Interviewer: The target is the UPF0102 protein AUR63_03510, from Chromatiales.

Target sequence: MRRWWPVRRRPDPEPTDRRERGQQAEALALAHLERAGLTRLETNARAGRGEIDLILRDGDTLVFVEVRARKGGALVSAAESLSTRKCAKVRETAERLIARRPEWQALYCRFDVVAVTLAANRTPEIQWLPDAF

Starting nanobody, numbered sequentially along its chain: QVQLQESGGGLVQAGGSLRLSCAASGSTDSANLNGWYRQAPGKQRELLASINISGRTNYADSVKDRFTISRDNAKNTVYLQINSLKPEDTAVYYCNSLTVDDDDGLVLYWGQGTQVTVSS

Computed backbone of the complex, before any changes:
């Protein structure tokens, strides 16, 4: 859709802010997991119509991570937006990725959630939920 | 709606042990994941241990030889045995539960926390 915006066009901060929060949350989650001793393998891996936010290795276990982000000050956790249908899609996507990677097929696998709360002028809060689904 | 209540904290001498309990009410179904966390003053809340619906456990490296998570499904209670306590273990300890709600979504519930204070 093509639209001409005059000089008085309102900014459209919501889509940009949400994308930036997601990217920031993924970077923070990755750093947190690496400090815990996990090794990064891939980010934003795609198979079929699905995408896995982070894929890491913890010893002989392949860890598929769903990252959830929210602004600080909310009363609900970031994990509350994760549906069982989304979890099933993540599992399906992981199966497709493993099928294409022989080096992964000998590993155990695990599905983690990392919930990230972002706030201006505060250290982000990270909640790592290993083996969540 | 699930409610979580921690108990078993208190003042303990260095080298001692405590058993923390996290009792769940409002649901009889097993949670997808239960976890224990702690937060010391001025620090971020950190994961200590978790146990999933299949009974598989995970531990932070800093505690894995001293802490043990377990679950009694009949009592809807999750435990954290914390042994060989050190003054640096002083913190508020929180449990959580990741549970499927009525809309087939995963919801994270937190307890109010229990204080553990380890004296030298």

Designer: Every structure and outcome here is a computed prediction, with no binding measured.

Interviewer: Does binding survive the nanobody edits D104E/L108F intact?

Designer: No, it is predicted to weaken greatly. At the start, D104 in CDR3 hydrogen-bonds through its backbone to target T84, and binder L108 rests against target L129. With both side chains enlarged, the nanobody has no reliable placement. Crowding is possible, but I can't assign it to either edit.

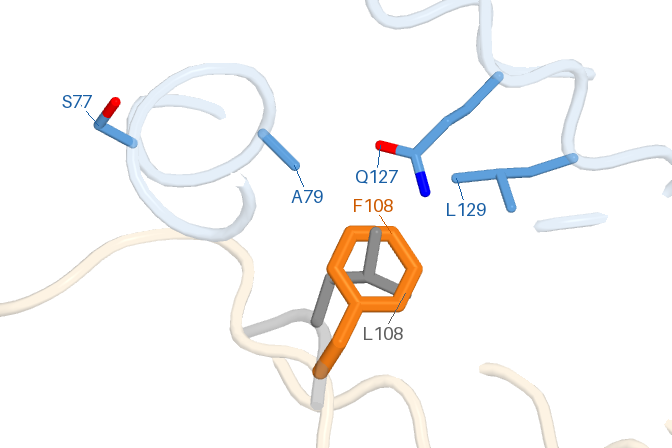
L108F is shown near target S77, A79, Q127 and L129, with the old side chain gray, the new one orange and target residues blue. Only one of the repeated predictions is pictured each time, with dashes for its possible hydrogen bonds; the text follows the consensus of the predictions, so the two can differ.

Interviewer: Could you say whether N32Q/R56M is a favourable change?

Designer: No, it is predicted to be very unfavourable. N32 in CDR1 only grazes target D131 and A132, while R56 in CDR2 forms a salt bridge with that aspartate. Methionine has no charge to offer it, which may help explain why the variant's position becomes uncertain.

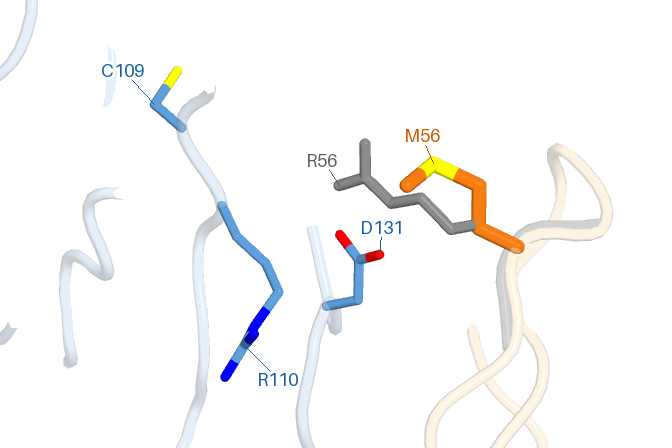
R56M is overlaid on the earlier pose, beside target C109, R110 and D131.

Interviewer: Is the nanobody a worse binder after L106V than the parent sequence, our best so far?

Designer: Yes, it is expected to bind far worse. L106 in CDR3 pairs its backbone with target L82 and packs against it. With valine, no dependable binding geometry emerges. Valine is also hydrophobic, so its shorter reach or its branching next to the backbone may be the problem.

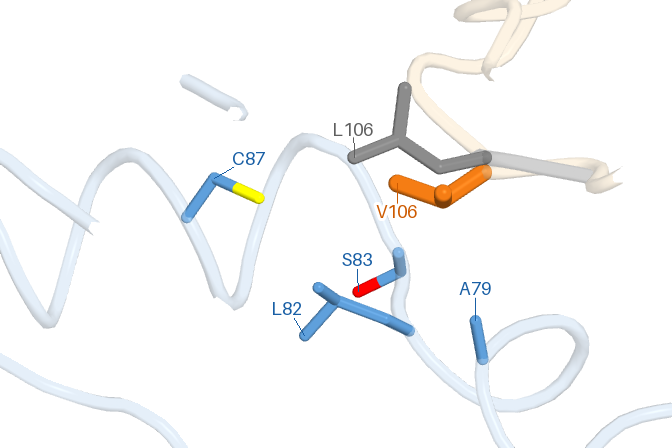
L106V is overlaid on the earlier pose, among target A79, L82, S83 and C87.

Interviewer: Is the D104R variant better, worse or the same?

Designer: About the same in the prediction, so the parent sequence stays. The hydrogen bonds and packing with target T84 disappear, and arginine only brushes target S81, L82 and S83. Tolerating a charge reversal suggests that this position doesn't need an acid.

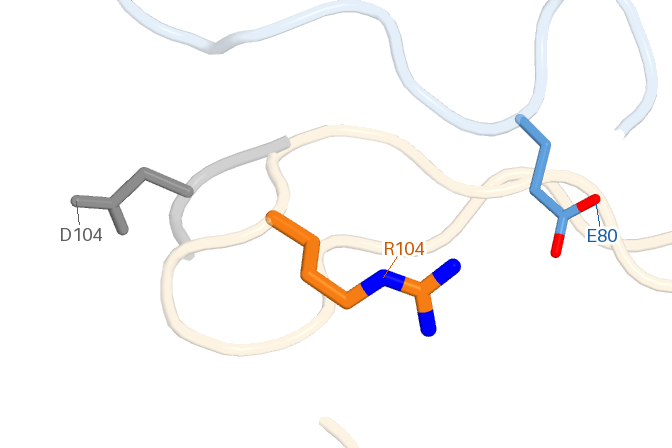
D104R is shown near target E80, with the old binder overlaid on the new pose.

Interviewer: State whether L33T/L106M is favourable or unfavourable for binding.

Designer: Strongly unfavourable, as modelled. L33 in CDR1 lies against target L129, P130 and A132, and binder L106 against target L82. Threonine is smaller and more polar than leucine, while methionine is more flexible. Either could undermine packing, but the variant's placement is too uncertain to tell.

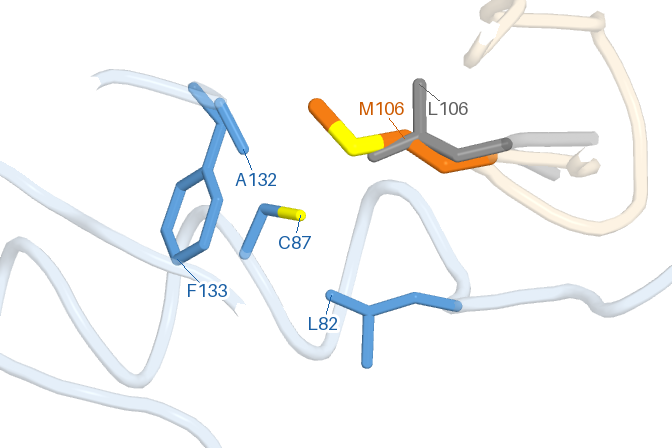
L106M is shown with target L82, C87, A132 and F133.

Interviewer: With N52R, is binding tightened or loosened?

Designer: Loosened a great deal, by the look of the prediction. N52 in CDR2 sits against target D131 and hydrogen-bonds to it. Arginine might seem a natural partner for that acid, yet no convincing complex forms. The spot may suit a compact polar group better than a long charged one.

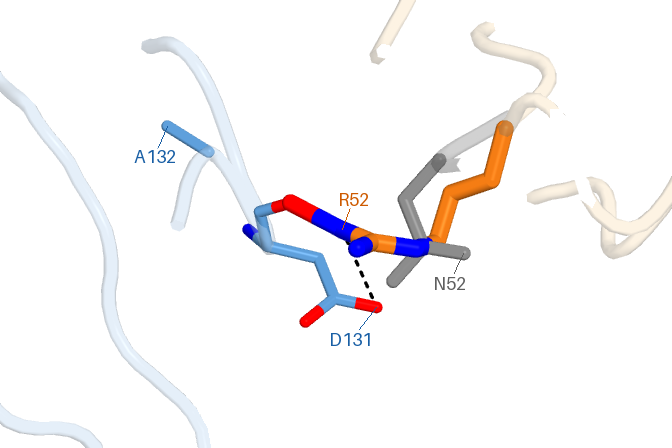
N52R is shown beside target D131 and A132.

Interviewer: Does binding survive L33F intact?

Designer: Yes, and it is predicted to improve. Phenylalanine meets the same target residues as leucine, L129, P130 and A132, although binder L98 loses its contact with that alanine. The broad ring probably covers this nonpolar patch more fully. L33F joins the parent sequence.

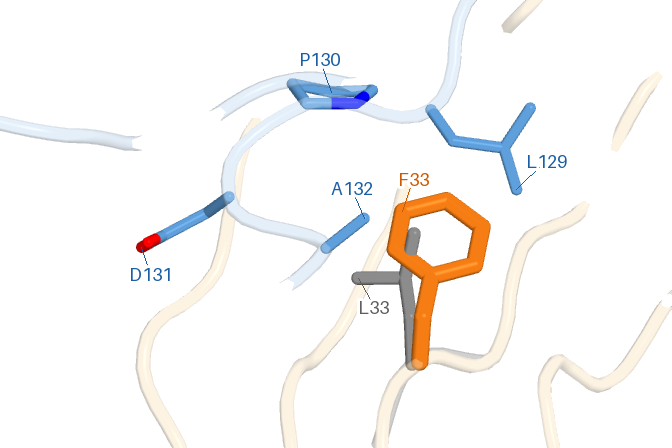
L33F is shown with target L129, P130, D131 and A132.

Interviewer: Is F33H/G105S a favourable change from there?

Designer: It is computed to be neutral and isn't kept. Histidine still packs against target L129, and trades the other packing for a hydrogen bond to the backbone of target P130. Serine at 105, like glycine, hardly meets the target. Binder L98 and V100 gain contacts with target A132 and T84, while binder N52 loses its bond to the backbone of target D131. These changes may cancel out.

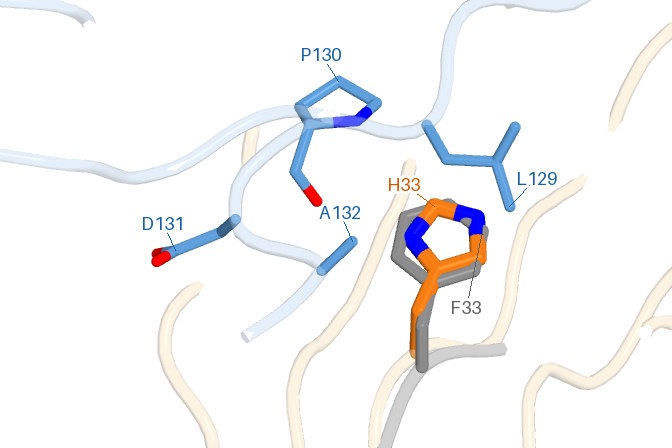
F33H is shown beside target L129, P130, D131 and A132.

Interviewer: Is the nanobody a worse binder after V107S?

Designer: No, predicted binding is about the same, and valine stays. This CDR3 residue only skims target S81, and serine is similarly peripheral. Binder L108 gains packing and a backbone hydrogen bond with target E80, while binder L106 loses its packing against target L82. The loop seems to shift its contacts without a net gain.

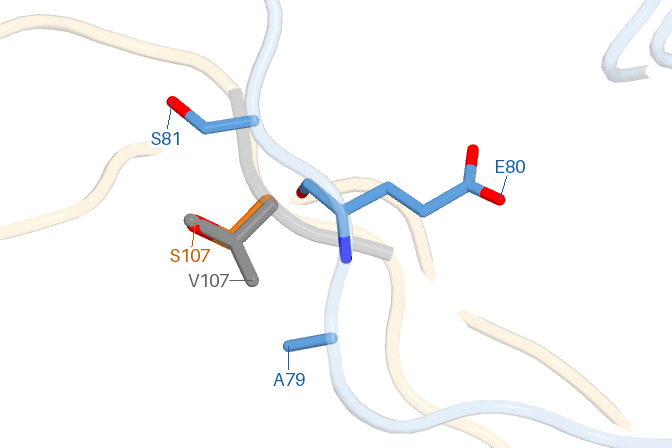
V107S is shown near target A79, E80 and S81.

Interviewer: Is D104G/L106K better, worse or the same as the parent sequence?

Designer: Worse, according to the prediction. Glycine retains a backbone hydrogen bond to target T84 but gives up aspartate's other contacts there. Lysine keeps the backbone pairing with target L82 but loses the packing. Despite new contacts at target A79 and E80, binder L98 also comes off target L129. A floppier loop or a charge in a nonpolar spot could be responsible.

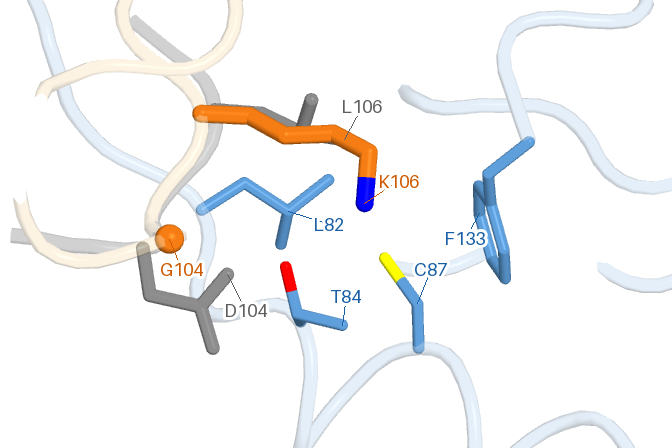
D104G/L106K is shown with target L82, T84, C87 and F133.

Interviewer: State whether D104M/L106V is favourable or unfavourable.

Designer: Very unfavourable, as computed. In the parent sequence these positions pair with the backbone of target T84 and L82, whereas the variant cannot be placed with any certainty. L106V alone fares similarly in the earlier round, so valine is the likelier cause.

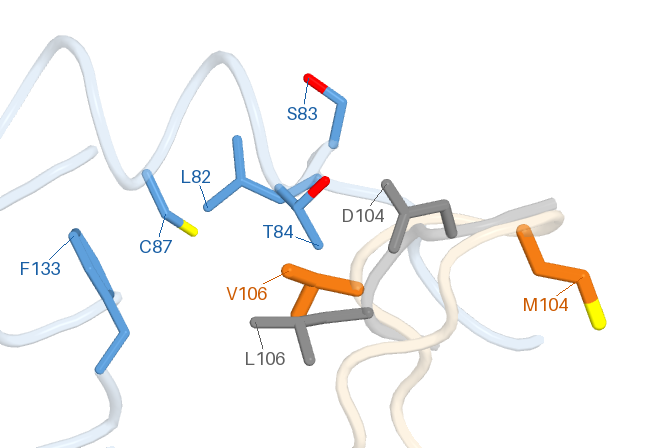
D104M/L106V is shown among target L82, S83, T84, C87 and F133.

Interviewer: With L98G, is binding tightened or loosened?

Designer: Much looser, in the prediction. L98 in CDR3 leans on target L129, while glycine makes no lasting contact. Binder N52 loses its bond to the backbone of target D131, and binder D104 its backbone bonds to target T84, though other CDR3 contacts appear. The leucine probably both covers a hydrophobic surface and supports the loop's shape.

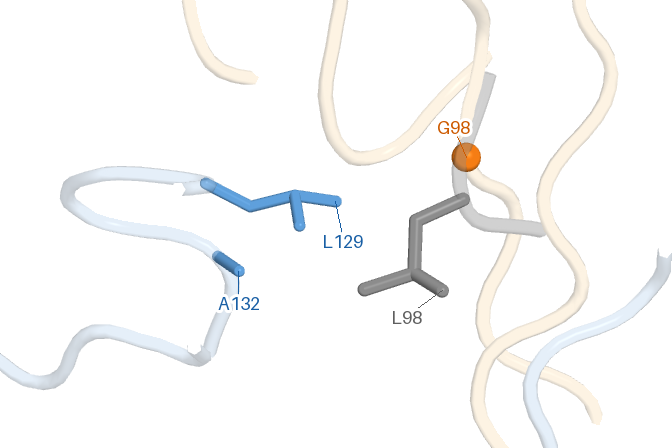
L98G is shown near target L129 and A132.

Interviewer: Does binding survive R56V/L106F intact?

Designer: No, it is expected to weaken. Phenylalanine keeps the contacts with target L82 and also reaches target T84 and C87. Valine, however, cannot form the salt bridge to target D131. Binder N52 loses packing and a hydrogen bond there too, and binder L98 leaves target L129. Those losses may outweigh the added packing, though this round doesn't separate the edits.

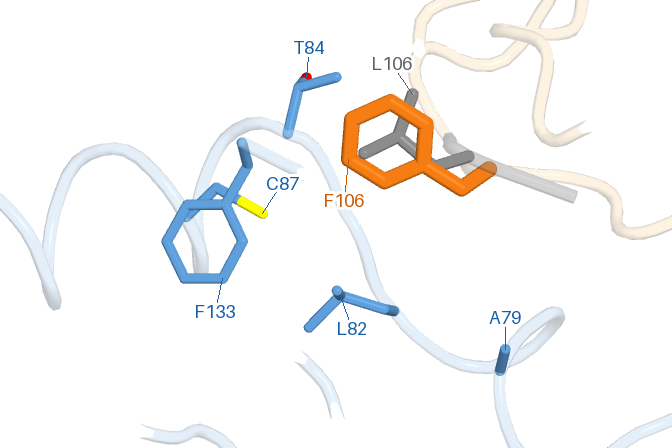
L106F is shown with target A79, L82, T84, C87 and F133.

Interviewer: Could you say whether L108V is a favourable change?

Designer: No, it is modelled as unfavourable. Leucine packs against target L129, whereas valine only grazes it, along with target A79 and E80. Being one carbon smaller, it seems to fall short of that hydrophobic partner.

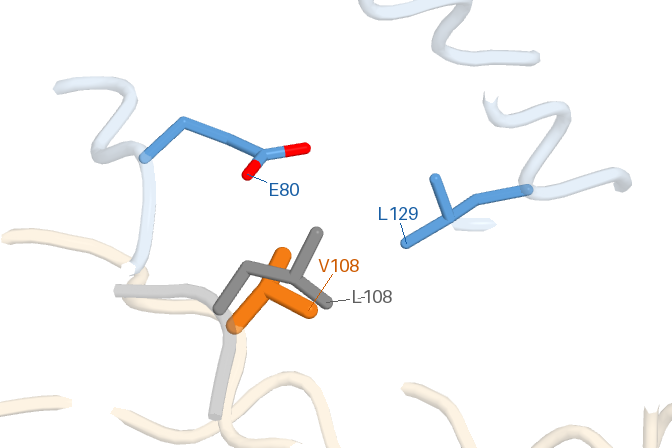
L108V is shown beside target E80 and L129.

Interviewer: Is the nanobody a worse binder after D104N/G105H?

Designer: No, it is predicted to bind better. Asparagine keeps the backbone hydrogen bonds to target T84, though aspartate's side-chain bond and packing go. Histidine settles against target S83, which glycine scarcely reaches, and binder V100 gains contact with target T84. The added packing may explain the gain, but neither edit is tested alone. Both enter the parent sequence.

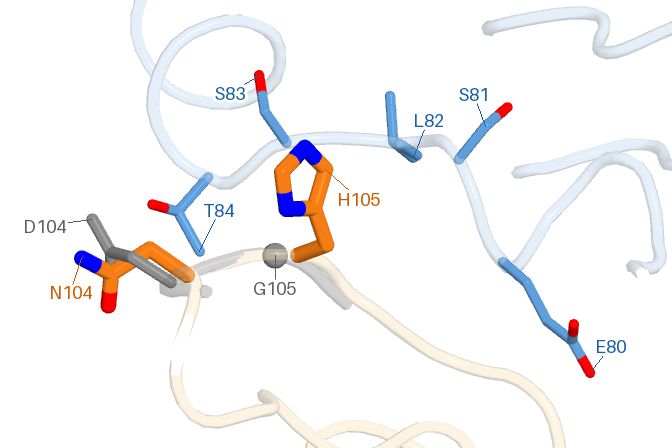
D104N/G105H is shown along target E80, S81, L82, S83 and T84.

Interviewer: Is N52H/N58M better, worse or the same as that new parent sequence?

Designer: Worse, as modelled. Histidine still touches target D131 but loses asparagine's hydrogen bonds to its backbone and side chain. Methionine at 58 in CDR2 stays against target P130 and adds target R110, while binder V107 loses contact with target E80. The extra reach apparently doesn't repay the lost bonds.

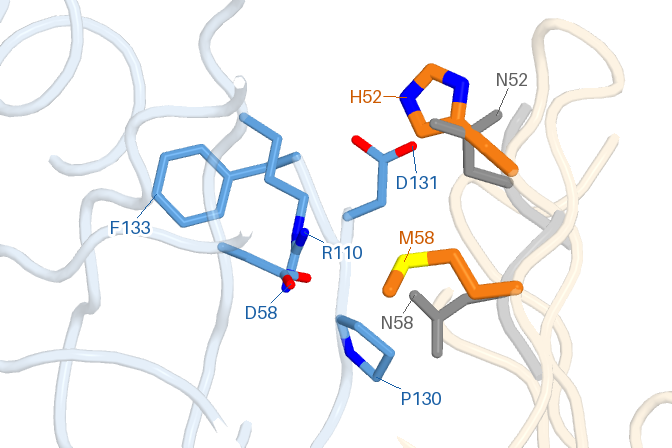
N52H/N58M is shown with target D58, R110, P130, D131 and F133.

Interviewer: State whether F33I/L106R is favourable or unfavourable.

Designer: Highly unfavourable, by the prediction. Isoleucine holds none of the ring's contacts with target L129, P130 and A132. Arginine lies against target L82, C87 and F133 but loses leucine's backbone pairing. Binder N52, N58 and L98 also lose contacts, though binder S50 gains one with target P130. Both edits plausibly contribute.

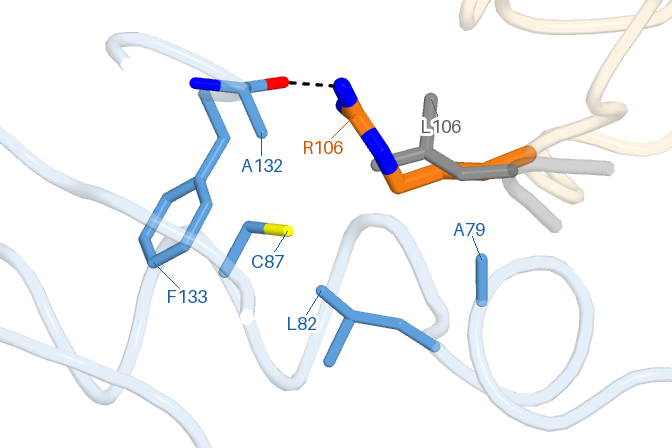
L106R is shown among target A79, L82, C87, A132 and F133.

Interviewer: With R56T, is binding tightened or loosened?

Designer: Loosened, the prediction suggests. Arginine's salt bridge with target D131 gives way to a glancing touch from short, uncharged threonine. As a lone edit, this is the clearest sign that the charge pair matters, and it agrees with both paired edits that remove the arginine.

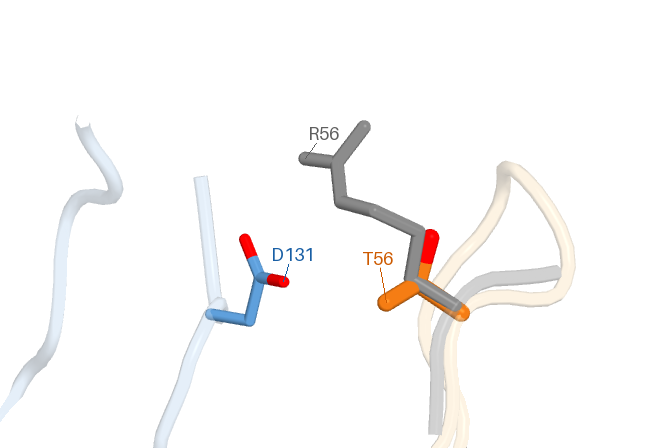
R56T is shown beside target D131.

Interviewer: Which design is best overall?

Designer: The one carrying L33F/D104N/G105H. It is predicted to bind far better than the starting nanobody, and its interface is modelled with confidence.

Final sequence: QVQLQESGGGLVQAGGSLRLSCAASGSTDSANFNGWYRQAPGKQRELLASINISGRTNYADSVKDRFTISRDNAKNTVYLQINSLKPEDTAVYYCNSLTVDDDNHLVLYWGQGTQVTVSS

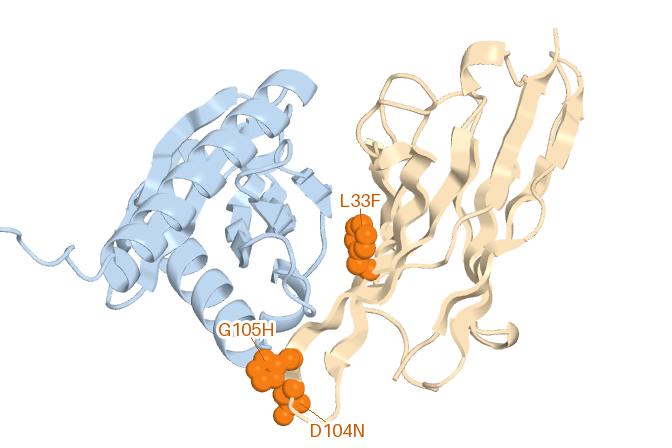
The whole final complex is shown with the target pale blue, the binder pale orange and the side chains changed by L33F/D104N/G105H as orange spheres.

Interviewer: What does this target want from a binder?

Designer: The predictions favour hydrophobic cover over target L129, P130 and A132, from a ring at binder position 33 and leucines at 98 and 108. Next door, target D131 is best served by hydrogen bonds from binder N52 and a salt bridge from binder R56. Framework residues Y37, Q44, L47 and W110 of the binder also meet the target, but remain untested.

Along target L82 to T84, the predictions favour backbone pairing with CDR3, leucine at binder 106, and asparagine at 104 together with histidine at 105. Binder positions 104 and 107 tolerate some change. What they disfavour is shortening the binder's leucines at 98, 106 or 108, putting a bulky residue at 52, or removing the positive charge at 56.